User: The target is sorbitol-6-phosphate 2-dehydrogenase from Enterobacteriaceae, and the binder is a nanobody. Residues are numbered sequentially along each chain.
Target sequence: MDQATKWLDLSGKVVIVTGGSMGLGEKMVENLHANGATVVYADLSPNQTFSQCDDITFIKCDVTDKKKLKT
Starting nanobody: QVKLQESGGGLVQPGGSLRLSCASSVPISRFYRMGWYRQAPGKQRELVAGISSFGLTLYADSVKGRFTISRDDAKNTVFLQMNSLTTEDTAVYYCNAQSTRGGESYEYWGQGTQVTVSS

Structure prediction before any mutation:
């Protein structure tokens, strides 16, 4: 594979990331976005940093975890 | 409309430094990435450095350790600090930005600024 000395072109792609609010998932969202992807991420709660990006959309993980998050 | 304006180019001796600026007419937070490309006479345009809206950076191998890209969102400006310049760095340097609108990606270029490294 090519070394990471240039941007990939993911423009026009929609990518779904589960567990995208923190940790490795957060980094995946950031990297996919930096390469032009529209990202949909699923987690228990949104990442506040991503809320400013029109091309990053949160969905909650409603089918796999019904527990309420702390208020 | 988006306009990118480069500044800071010029003539410099080998071993010297220059700082390029790229001012955007719109908030740079609208771009998912910005960067600098360069083109020397008779060569293909090449990526020099890039920076994402989240601060992720990428450098060409030929400039790593010598060049630093940075952004100042309050000034709507991206910078390229160029240190330890050599004659091989002589080129026109172009600012580039990319955004998404309506699911489409749009690319914007500045007019370019000449950097000449010569004794």
């Amino acid at each position: 594979m090519d070394q990471a000395t240039k941007w990939l072109d993911l423009s026009g792609k929609v990518v779904i990331v589960t567990g995208g609010s923190m940790g490795l998932g957060e980094k995946m969202v950031e990297n996919l976005h930096a390469n032009g992807a529209t990202v949909v991420y699923a987690d228990l709660s949104p990442n506040q940093t991503f809320s400013q990006c029109d091309d990053i959309t949160f969905i909650k993980c409603d089918v796999t975890d019904k527990k309420k998050l702390k208020t | 409309q988006v306009k990118l304006q480069e500044s800071g180019g010029g003539l410099v001796q080998p071993g010297g430094s220059l700082r390029l600026s790229c001012a955007s007419s719109v908030p740079i937070s609208r771009f998912y990435r910005m960067g600098w490309y360069r083109q020397a006479p008779g060569k293909q345009r090449e990526l020099v450095a890039g920076i994402s809206s989240f601060g992720l950076t990428l450098y060409a191998d030929s400039v790593k350790g010598r060049f630093t890209i940075s952004r100042d969102d309050a000034k709507n400006t991206v910078f390229l600090q160029m240190n330890s310049l050599t004659t091989e760095d002589t080129a026109v340097y172009y600012c580039n930005a990319q955004s998404t609108r309506g699911g489409e990606s749009y690319e914007y270029w500045g007019q370019g600024t000449q950097v000449t490294v010569s004794s």
None of this has been tested in a lab: the structures are computed, and each effect is judged from how well a structure prediction model rates the interface. The first mutant carries T100→L, in CDR3. How does it compare with the starting design?

Model: It is predicted to bind more tightly, so L100 is carried forward into the reference. T100 makes only slight contact with the target's D55. L100 rests against both D55 and G36, and the backbone of binder G103 gains an H-bond with the backbone of the target's G12. A likely reason is that leucine's larger, greasier side chain covers more of the target surface than threonine's.

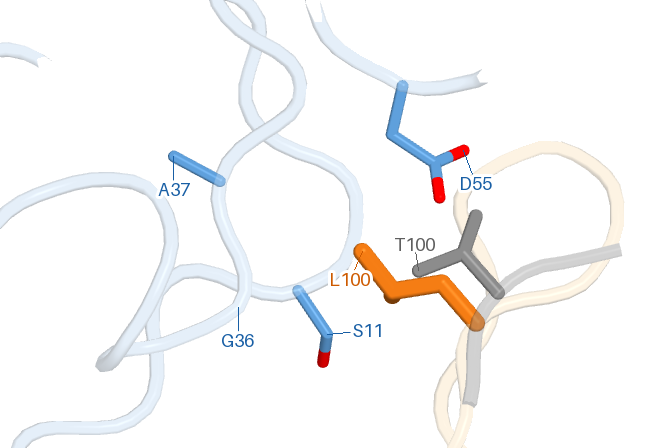
Close-up of T100→L, with the old side chain in gray, the new one in orange and target residues S11, G36, A37 and D55 in blue. The close-ups each come from a single predicted structure, whose polar contacts are dashed; a bond that most other predictions lack is treated as absent in the text.

User: Next, a mutant with three edits: Y32→E in CDR1, plus G50→F and S52→F in CDR2. What happens?

Model: It is predicted to bind much more weakly, and the reference stays as it was. In the reference, Y32 lies against the target's H33, A34 and G36, S52 sits on A34, and G50 just reaches W7. For the mutant, the model settles on no reliable placement, so there are no new contacts to read. The edits remove an aromatic ring, add a negative charge and insert two bulky rings; which of these does the harm can't be separated here.

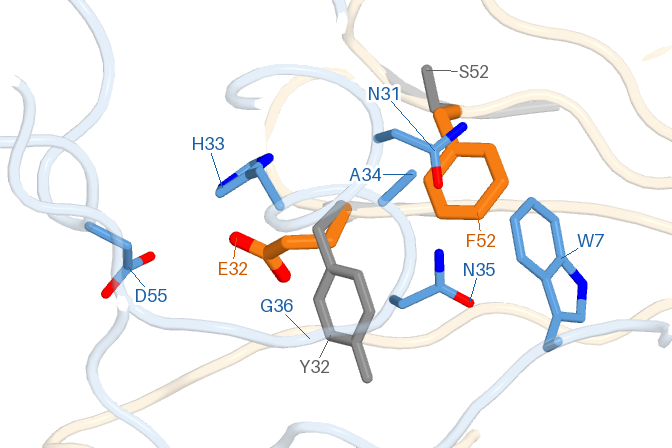
Close-up of Y32→E and S52→F, laid onto the earlier design's pose, with target residues W7, N31, H33, A34, N35, G36 and D55.

User: What about R33→Y in CDR1 together with L100→S and G103→E in CDR3?

Model: This mutant is also expected to reduce affinity severely, so none of its edits is kept. R33 in the reference lies along the target's W7, and its side chain H-bonds to the backbone of L8 and A34. L100 covers G36 and D55, while G103 pairs backbone to backbone with G12. The mutant's binding position is unresolved. All three edits touch working contacts, so the blame can't be assigned to one.

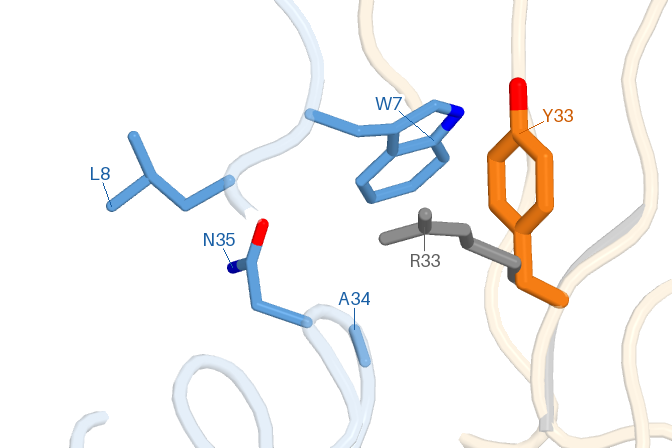
Close-up of R33→Y, laid onto the earlier design's pose, with target residues W7, L8, A34 and N35.

User: Take Y32→Q by itself, then. Glutamine is polar but uncharged.

Model: Even alone, this edit is predicted to weaken binding greatly. The reference keeps Y32, whose ring sits over the target's H33, A34 and G36. With Q32 the model no longer commits to a way of docking, so the replacement's contacts are unknown. The loss of the broad aromatic surface is a reasonable explanation, since no charge is introduced.

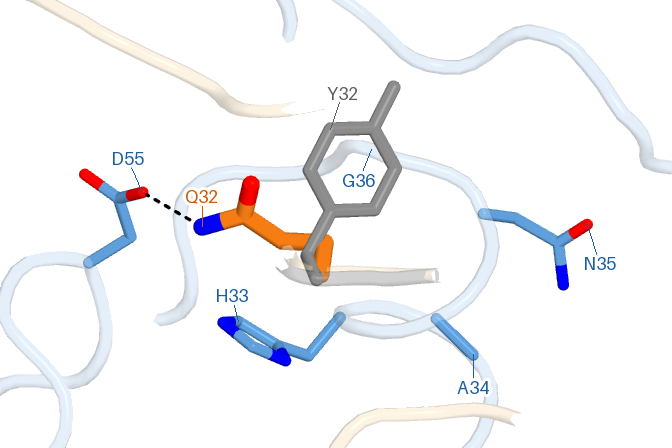
Close-up of Y32→Q, with target residues H33, A34, N35, G36 and D55.

User: Now F54→K and L58→Y in CDR2, with S105→I in CDR3.

Model: The mutant is predicted to bind far more weakly and is set aside. F54 has the widest set of contacts in the reference: the target's E30, H33, T49, F50, C53 and I56. L58 lies on K6 and W7, and S105 only grazes S11. No trustworthy pose emerges for the mutant. Putting a charged lysine where a phenyl ring meets a largely greasy patch looks costly, but the other two edits may contribute.

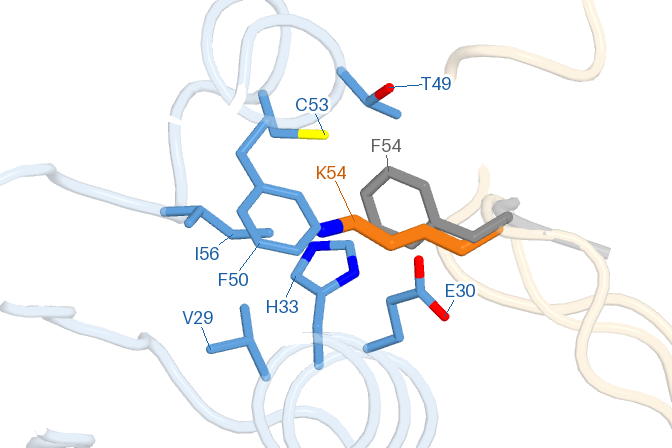
Close-up of F54→K, laid onto the earlier design's pose, with target residues V29, E30, H33, T49, F50, C53 and I56.

User: Back to CDR1 with a single edit, Y32→H. Histidine is aromatic too, only smaller.

Model: It is expected to reduce affinity, though less drastically than Y32→Q, and Y32 remains. This time the pose is readable. H32 still lies against the target's H33 and A34 but no longer reaches G36. Nearby, binder R33 loses its H-bond to the backbone of L8. The smaller ring probably fills the site less completely.

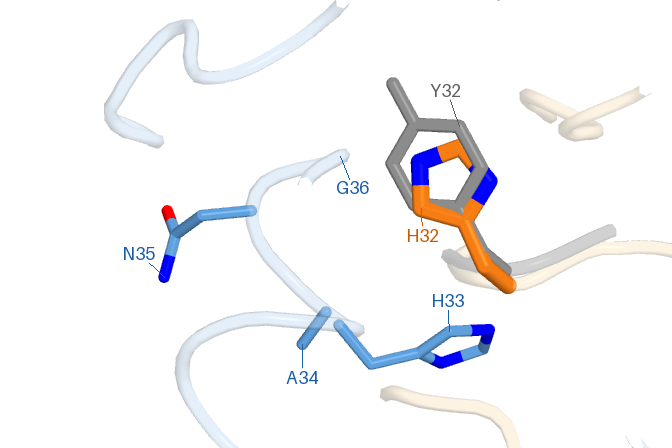
Close-up of Y32→H, with target residues H33, A34, N35 and G36.

User: How about a greasy set: Y32→L in CDR1, L58→F in CDR2 and L100→M in CDR3?

Model: Predicted binding falls sharply, and the reference is unchanged. Before the edits, Y32 covers the target's H33, A34 and G36, L58 covers K6 and W7, and L100 covers G36 and D55. Afterwards, the model finds no dependable arrangement. Every new side chain is hydrophobic, so greasiness alone evidently doesn't preserve this interface, but the mutant doesn't show which edit matters most.

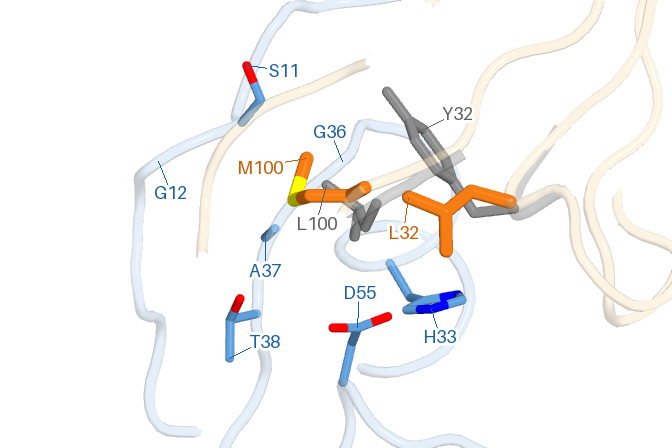
Close-up of Y32→L and L100→M, laid onto the earlier design's pose, with target residues S11, G12, H33, G36, A37, T38 and D55.

User: And L58→F alone, in CDR2?

Model: Predicted affinity is essentially unchanged, so L58 stays in the reference. F58 keeps its contact with the target's W7 but exchanges K6 for Q3. Elsewhere, binder Y32 adds contact with N35, and R33 gains an H-bond to N35. Those additions bring no predicted benefit. Both side chains are hydrophobic, which may be why either can serve beside W7.

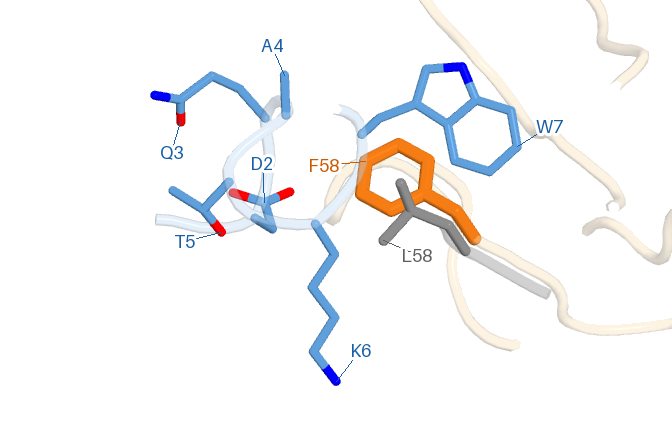
Close-up of L58→F, with target residues D2, Q3, A4, T5, K6 and W7.

User: Try three conservative-looking edits: F54→L and L58→I in CDR2, plus S105→A in CDR3.

Model: The mutant is predicted to bind about as well as the reference, which is left alone. L54 retains the target's E30, H33, F50 and C53 but gives up T49 and I56. I58 keeps K6 and W7, and A105 still makes only a glancing contact with S11. Leucine probably preserves enough hydrophobic surface at position 54, although small effects of the three edits could be cancelling out.

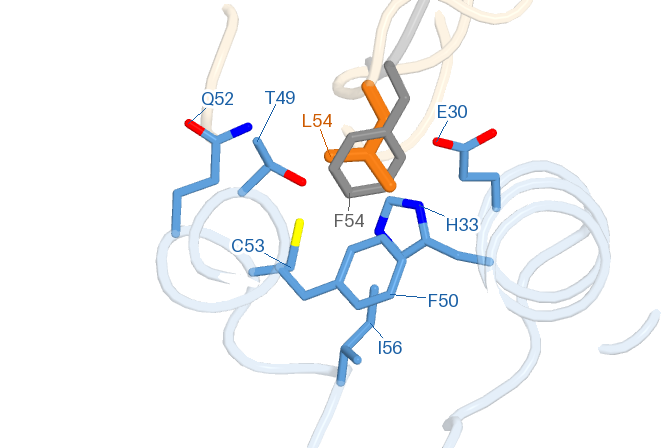
Close-up of F54→L, with target residues E30, H33, T49, F50, Q52, C53 and I56.

User: Next come R33→Y in CDR1 and F54→Y plus L56→N in CDR2.

Model: A large loss of affinity is predicted, and all three edits are dropped. The reference has R33 on the target's W7, with side-chain H-bonds to the backbone of L8 and A34. F54 fills the patch formed by E30, H33, T49, F50, C53 and I56, and L56 leans on E30 and N31. The mutant's contacts can't be read because its pose is uncertain. Losing arginine's charge and H-bonds is one plausible cause among three.

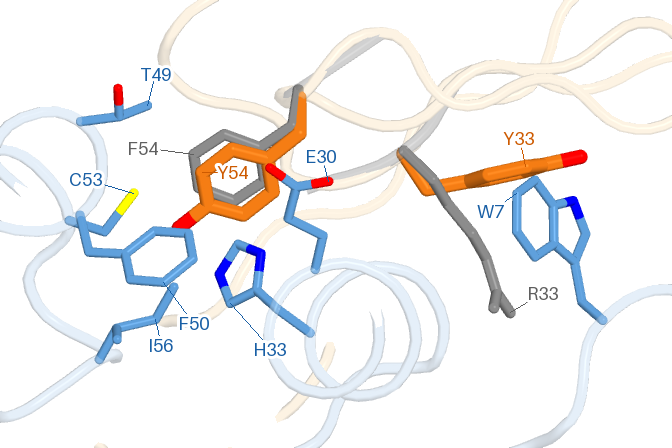
Close-up of F54→Y and R33→Y, laid onto the earlier design's pose, with target residues W7, E30, H33, T49, F50, C53 and I56.

User: What does G103→E do on its own in CDR3?

Model: It is predicted to bind more weakly, so G103 is retained. The backbone-to-backbone H-bond between G103 and the target's G12 disappears, leaving E103 in light contact with S11 and G12. A long, charged side chain may be poorly suited to a spot where the backbone makes the key contact.

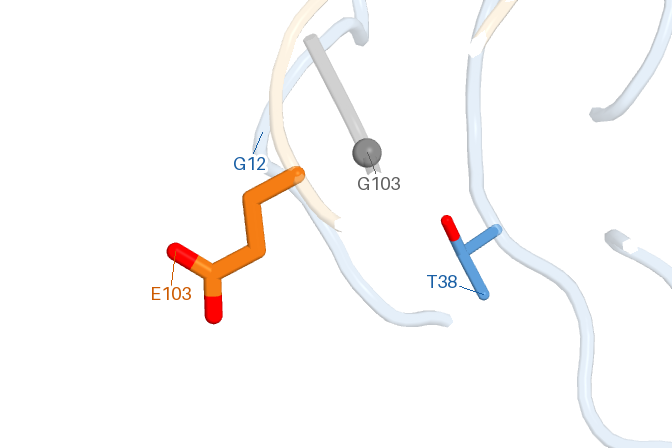
Close-up of G103→E, with target residues G12 and T38.

User: Now R33→L in CDR1, I51→F in CDR2 and L100→I in CDR3, all together.

Model: This mutant is expected to bind far less tightly, and the reference holds. R33 supplies contact with the target's W7 and H-bonds to the backbone of L8 and A34; I51 only brushes W7; L100 sits against G36 and D55. The model gives no firm position for the mutant. Leucine can't replace arginine's H-bonds, which may matter, but the other edits leave the cause open.

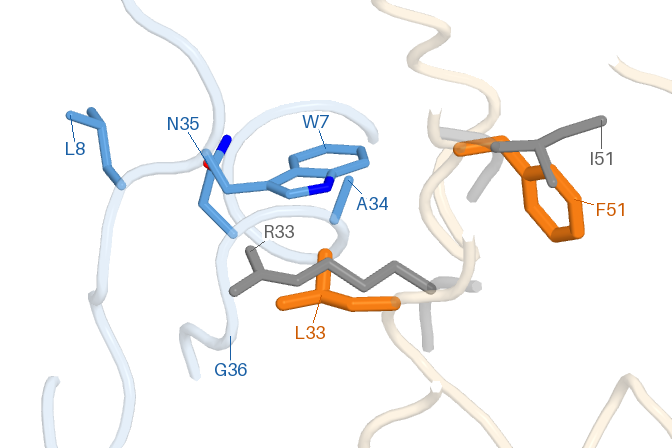
Close-up of R33→L and I51→F, laid onto the earlier design's pose, with target residues W7, L8, A34, N35 and G36.

User: G50→Y puts a large ring in CDR2 where there is no side chain. Does that help?

Model: No, it is predicted to weaken binding, and G50 stays. Y50 does gain real contact with the target's W7, which G50 scarcely meets. At the same time, binder R33 loses its H-bond to the backbone of L8 and picks up one to N35 instead. The added bulk probably disturbs R33's arrangement, outweighing the new contact.

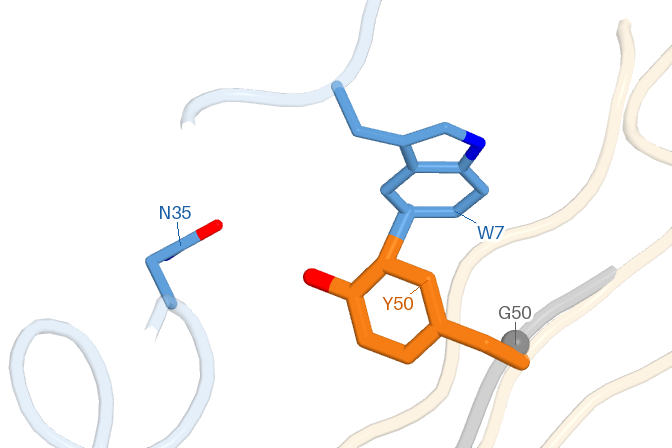
Close-up of G50→Y, with target residues W7 and N35.

User: Also in CDR2, what about S53→L?

Model: This one is predicted to bind more tightly, so L53 joins L100 in the reference. The visible change is small: S53 lightly touches the target's H33, and L53 lightly touches H33 and C53. Extra hydrophobic surface may help, but these contacts are too faint to account fully for the gain.

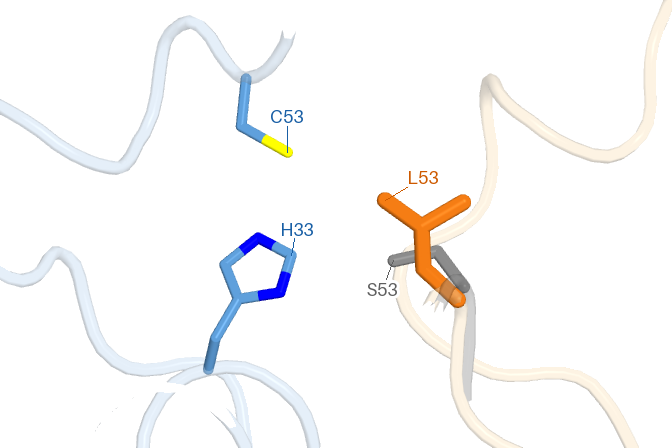
Close-up of S53→L, with target residues H33 and C53.

User: With L53 in place, try F54→Y alone. It adds just a hydroxyl to the ring.

Model: It is expected to reduce affinity, so F54 is kept. Y54 stays against the target's E30 and H33 and gains an H-bond to H33, but loses T49, F50 and I56. Around it, R33 loses its H-bond to the backbone of A34, S52 leaves A34 and L56 leaves N31. New contacts from Y32 to N35 and from framework residue L47 to T5 don't compensate. The polar hydroxyl is probably a poor match for the greasy part of this patch.

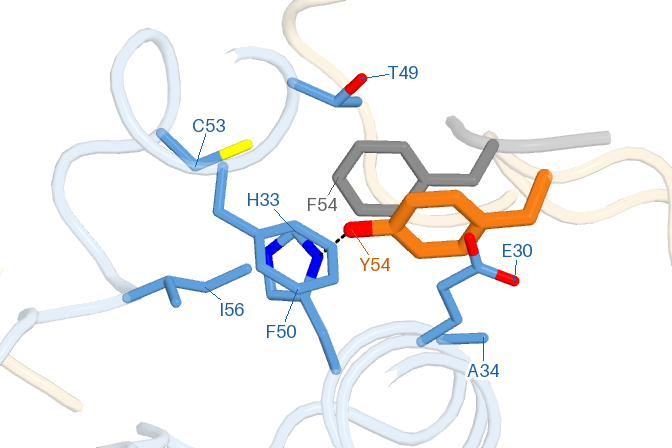
Close-up of F54→Y, with target residues E30, H33, A34, T49, F50, C53 and I56.

User: Then R33→Y in CDR1, F54→I in CDR2 and S105→I in CDR3?

Model: Predicted affinity drops heavily, and nothing is carried forward. The reference relies on R33 for W7 and the backbone of L8 and A34, and on F54 for the target's E30, H33, T49, F50 and I56. S105 contributes little, at S11. No stable picture of the mutant's docking is available. Loss of R33's H-bonds could explain the drop, but F54→I and S105→I aren't tested separately.

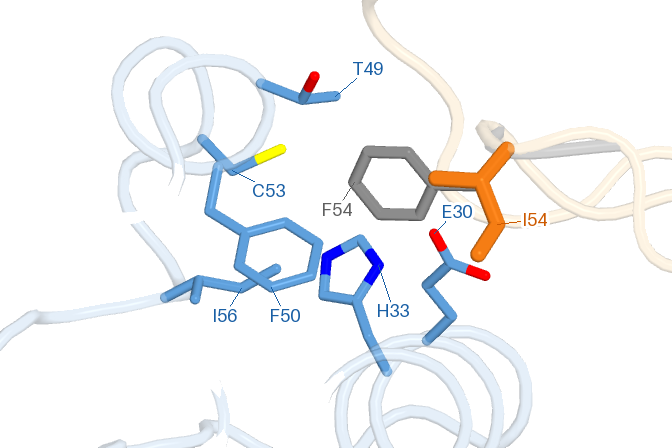
Close-up of F54→I, laid onto the earlier design's pose, with target residues E30, H33, T49, F50, C53 and I56.

User: What if both CDR1 contacts change, Y32→S and R33→I, along with L56→Y in CDR2?

Model: The mutant is predicted to bind very much more weakly. The reference therefore keeps Y32 on the target's H33, A34 and G36, R33 on W7 with its H-bonds to the backbone of L8 and A34, and L56 on N31. The mutant's own interface is undefined. Serine gives up the ring and isoleucine gives up the charge, two likely losses that can't be weighed separately, or apart from L56→Y.

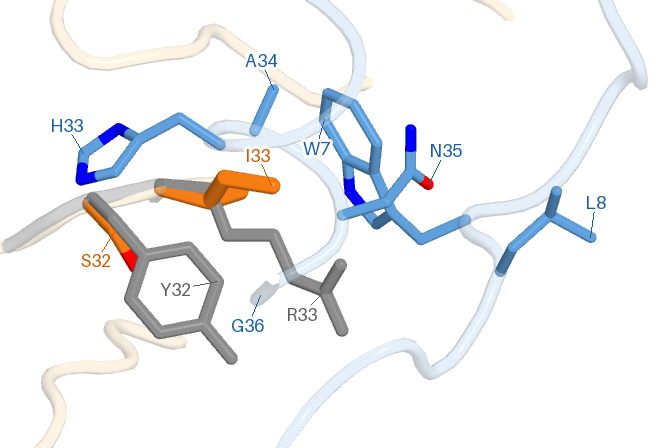
Close-up of R33→I and Y32→S, laid onto the earlier design's pose, with target residues W7, L8, H33, A34, N35 and G36.

User: Next, S52→A in CDR2 with S99→E and G103→T in CDR3.

Model: Together they are predicted to bind more tightly, and all three enter the reference. A52 still rests on the target's A34. E99, like S99, has no steady target contact. T103 preserves the backbone-to-backbone H-bond with G12 and adds side-chain contact there, while binder L53 now sits more firmly against H33. Threonine's modest size may let it add contact without costing the H-bond, but the gain belongs to the set, not to any one edit.

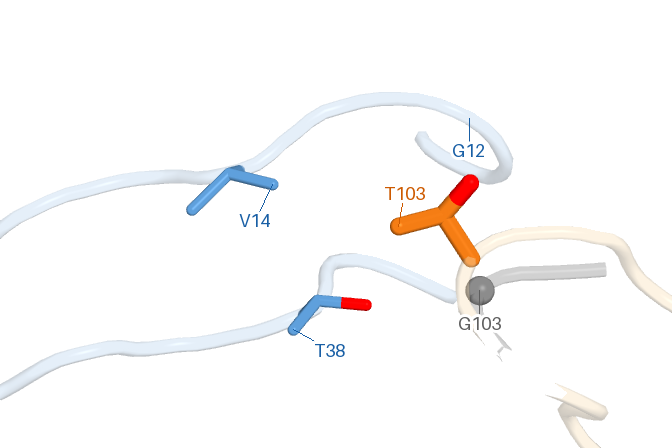
Close-up of G103→T, with target residues G12, V14 and T38.

User: On that background, what does Y32→R in CDR1 do?

Model: It is predicted to bind far more weakly, so Y32 stays. R32 touches the target's G36 but abandons H33 and A34. The damage spreads: R33 loses its H-bond to the backbone of L8, L100 leaves G36, and T103 loses its backbone H-bond with G12. A long, charged chain is probably a poor substitute for tyrosine's broad ring here.

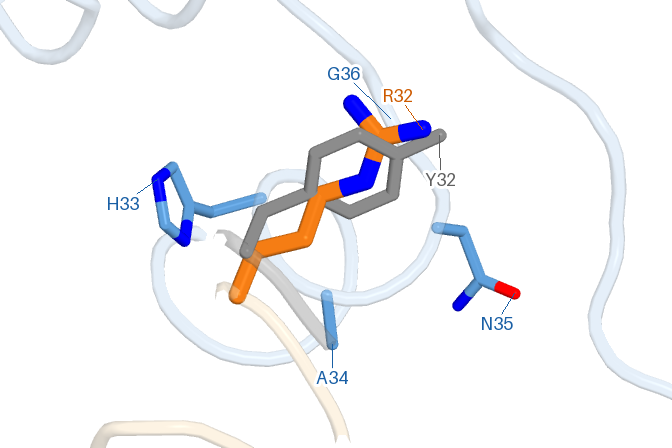
Close-up of Y32→R, with target residues H33, A34, N35 and G36.

User: Which design is best overall, and what does this target want from a binder?

Model: The best is the reference carrying T100→L, S53→L, S52→A, S99→E and G103→T, predicted to bind much more tightly than the starting design.
Final nanobody: QVKLQESGGGLVQPGGSLRLSCASSVPISRFYRMGWYRQAPGKQRELVAGIALFGLTLYADSVKGRFTISRDDAKNTVFLQMNSLTTEDTAVYYCNAQELRGTESYEYWGQGTQVTVSS

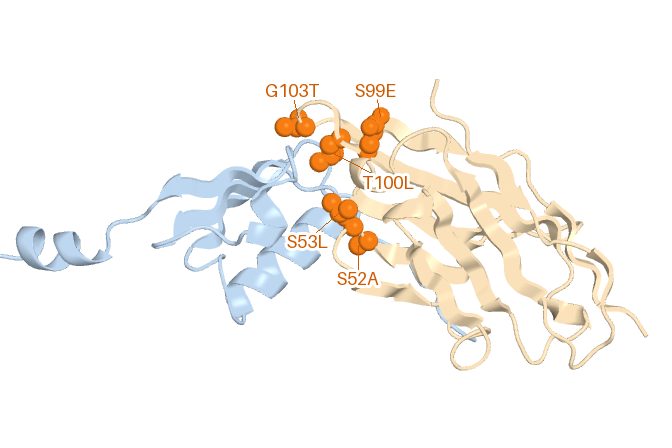
The whole final complex, with the target in pale blue, the binder in pale orange and the side chains that differ from the start as orange spheres.

The predictions favor a tyrosine at position 32, covering the target's H33, A34 and G36. Q, H and R each weaken predicted binding alone, and mutants including E, L or S also fail. Arginine at 33 appears valuable for W7 and the backbone of L8 and A34, but Y, L and I were tried there only alongside other edits.

Position 54 wants a hydrophobic side chain for the patch around H33, F50 and I56. Phenylalanine is the safest choice: tyrosine is worse alone, leucine is tolerated in a combination, and lysine and isoleucine appear only in failing combinations. Position 58 accepts L or F beside W7, and I within a tolerated set. Leucine is favored at 53 and 100, though the gain at 53 is only partly explained.

Near the target's G12, position 103 should keep its backbone H-bond. Threonine does so within a successful set, whereas glutamate loses it and weakens predicted binding. Small residues suit 50 and 52: Y50 is unfavorable alone, A52 belongs to the successful set, and F at either position appears only in a failing mutant. The main things to avoid are replacing the Y32 ring, adding bulk at 50, and trading established contacts for new ones: several mutants gain a contact or an H-bond and are still predicted to bind no better.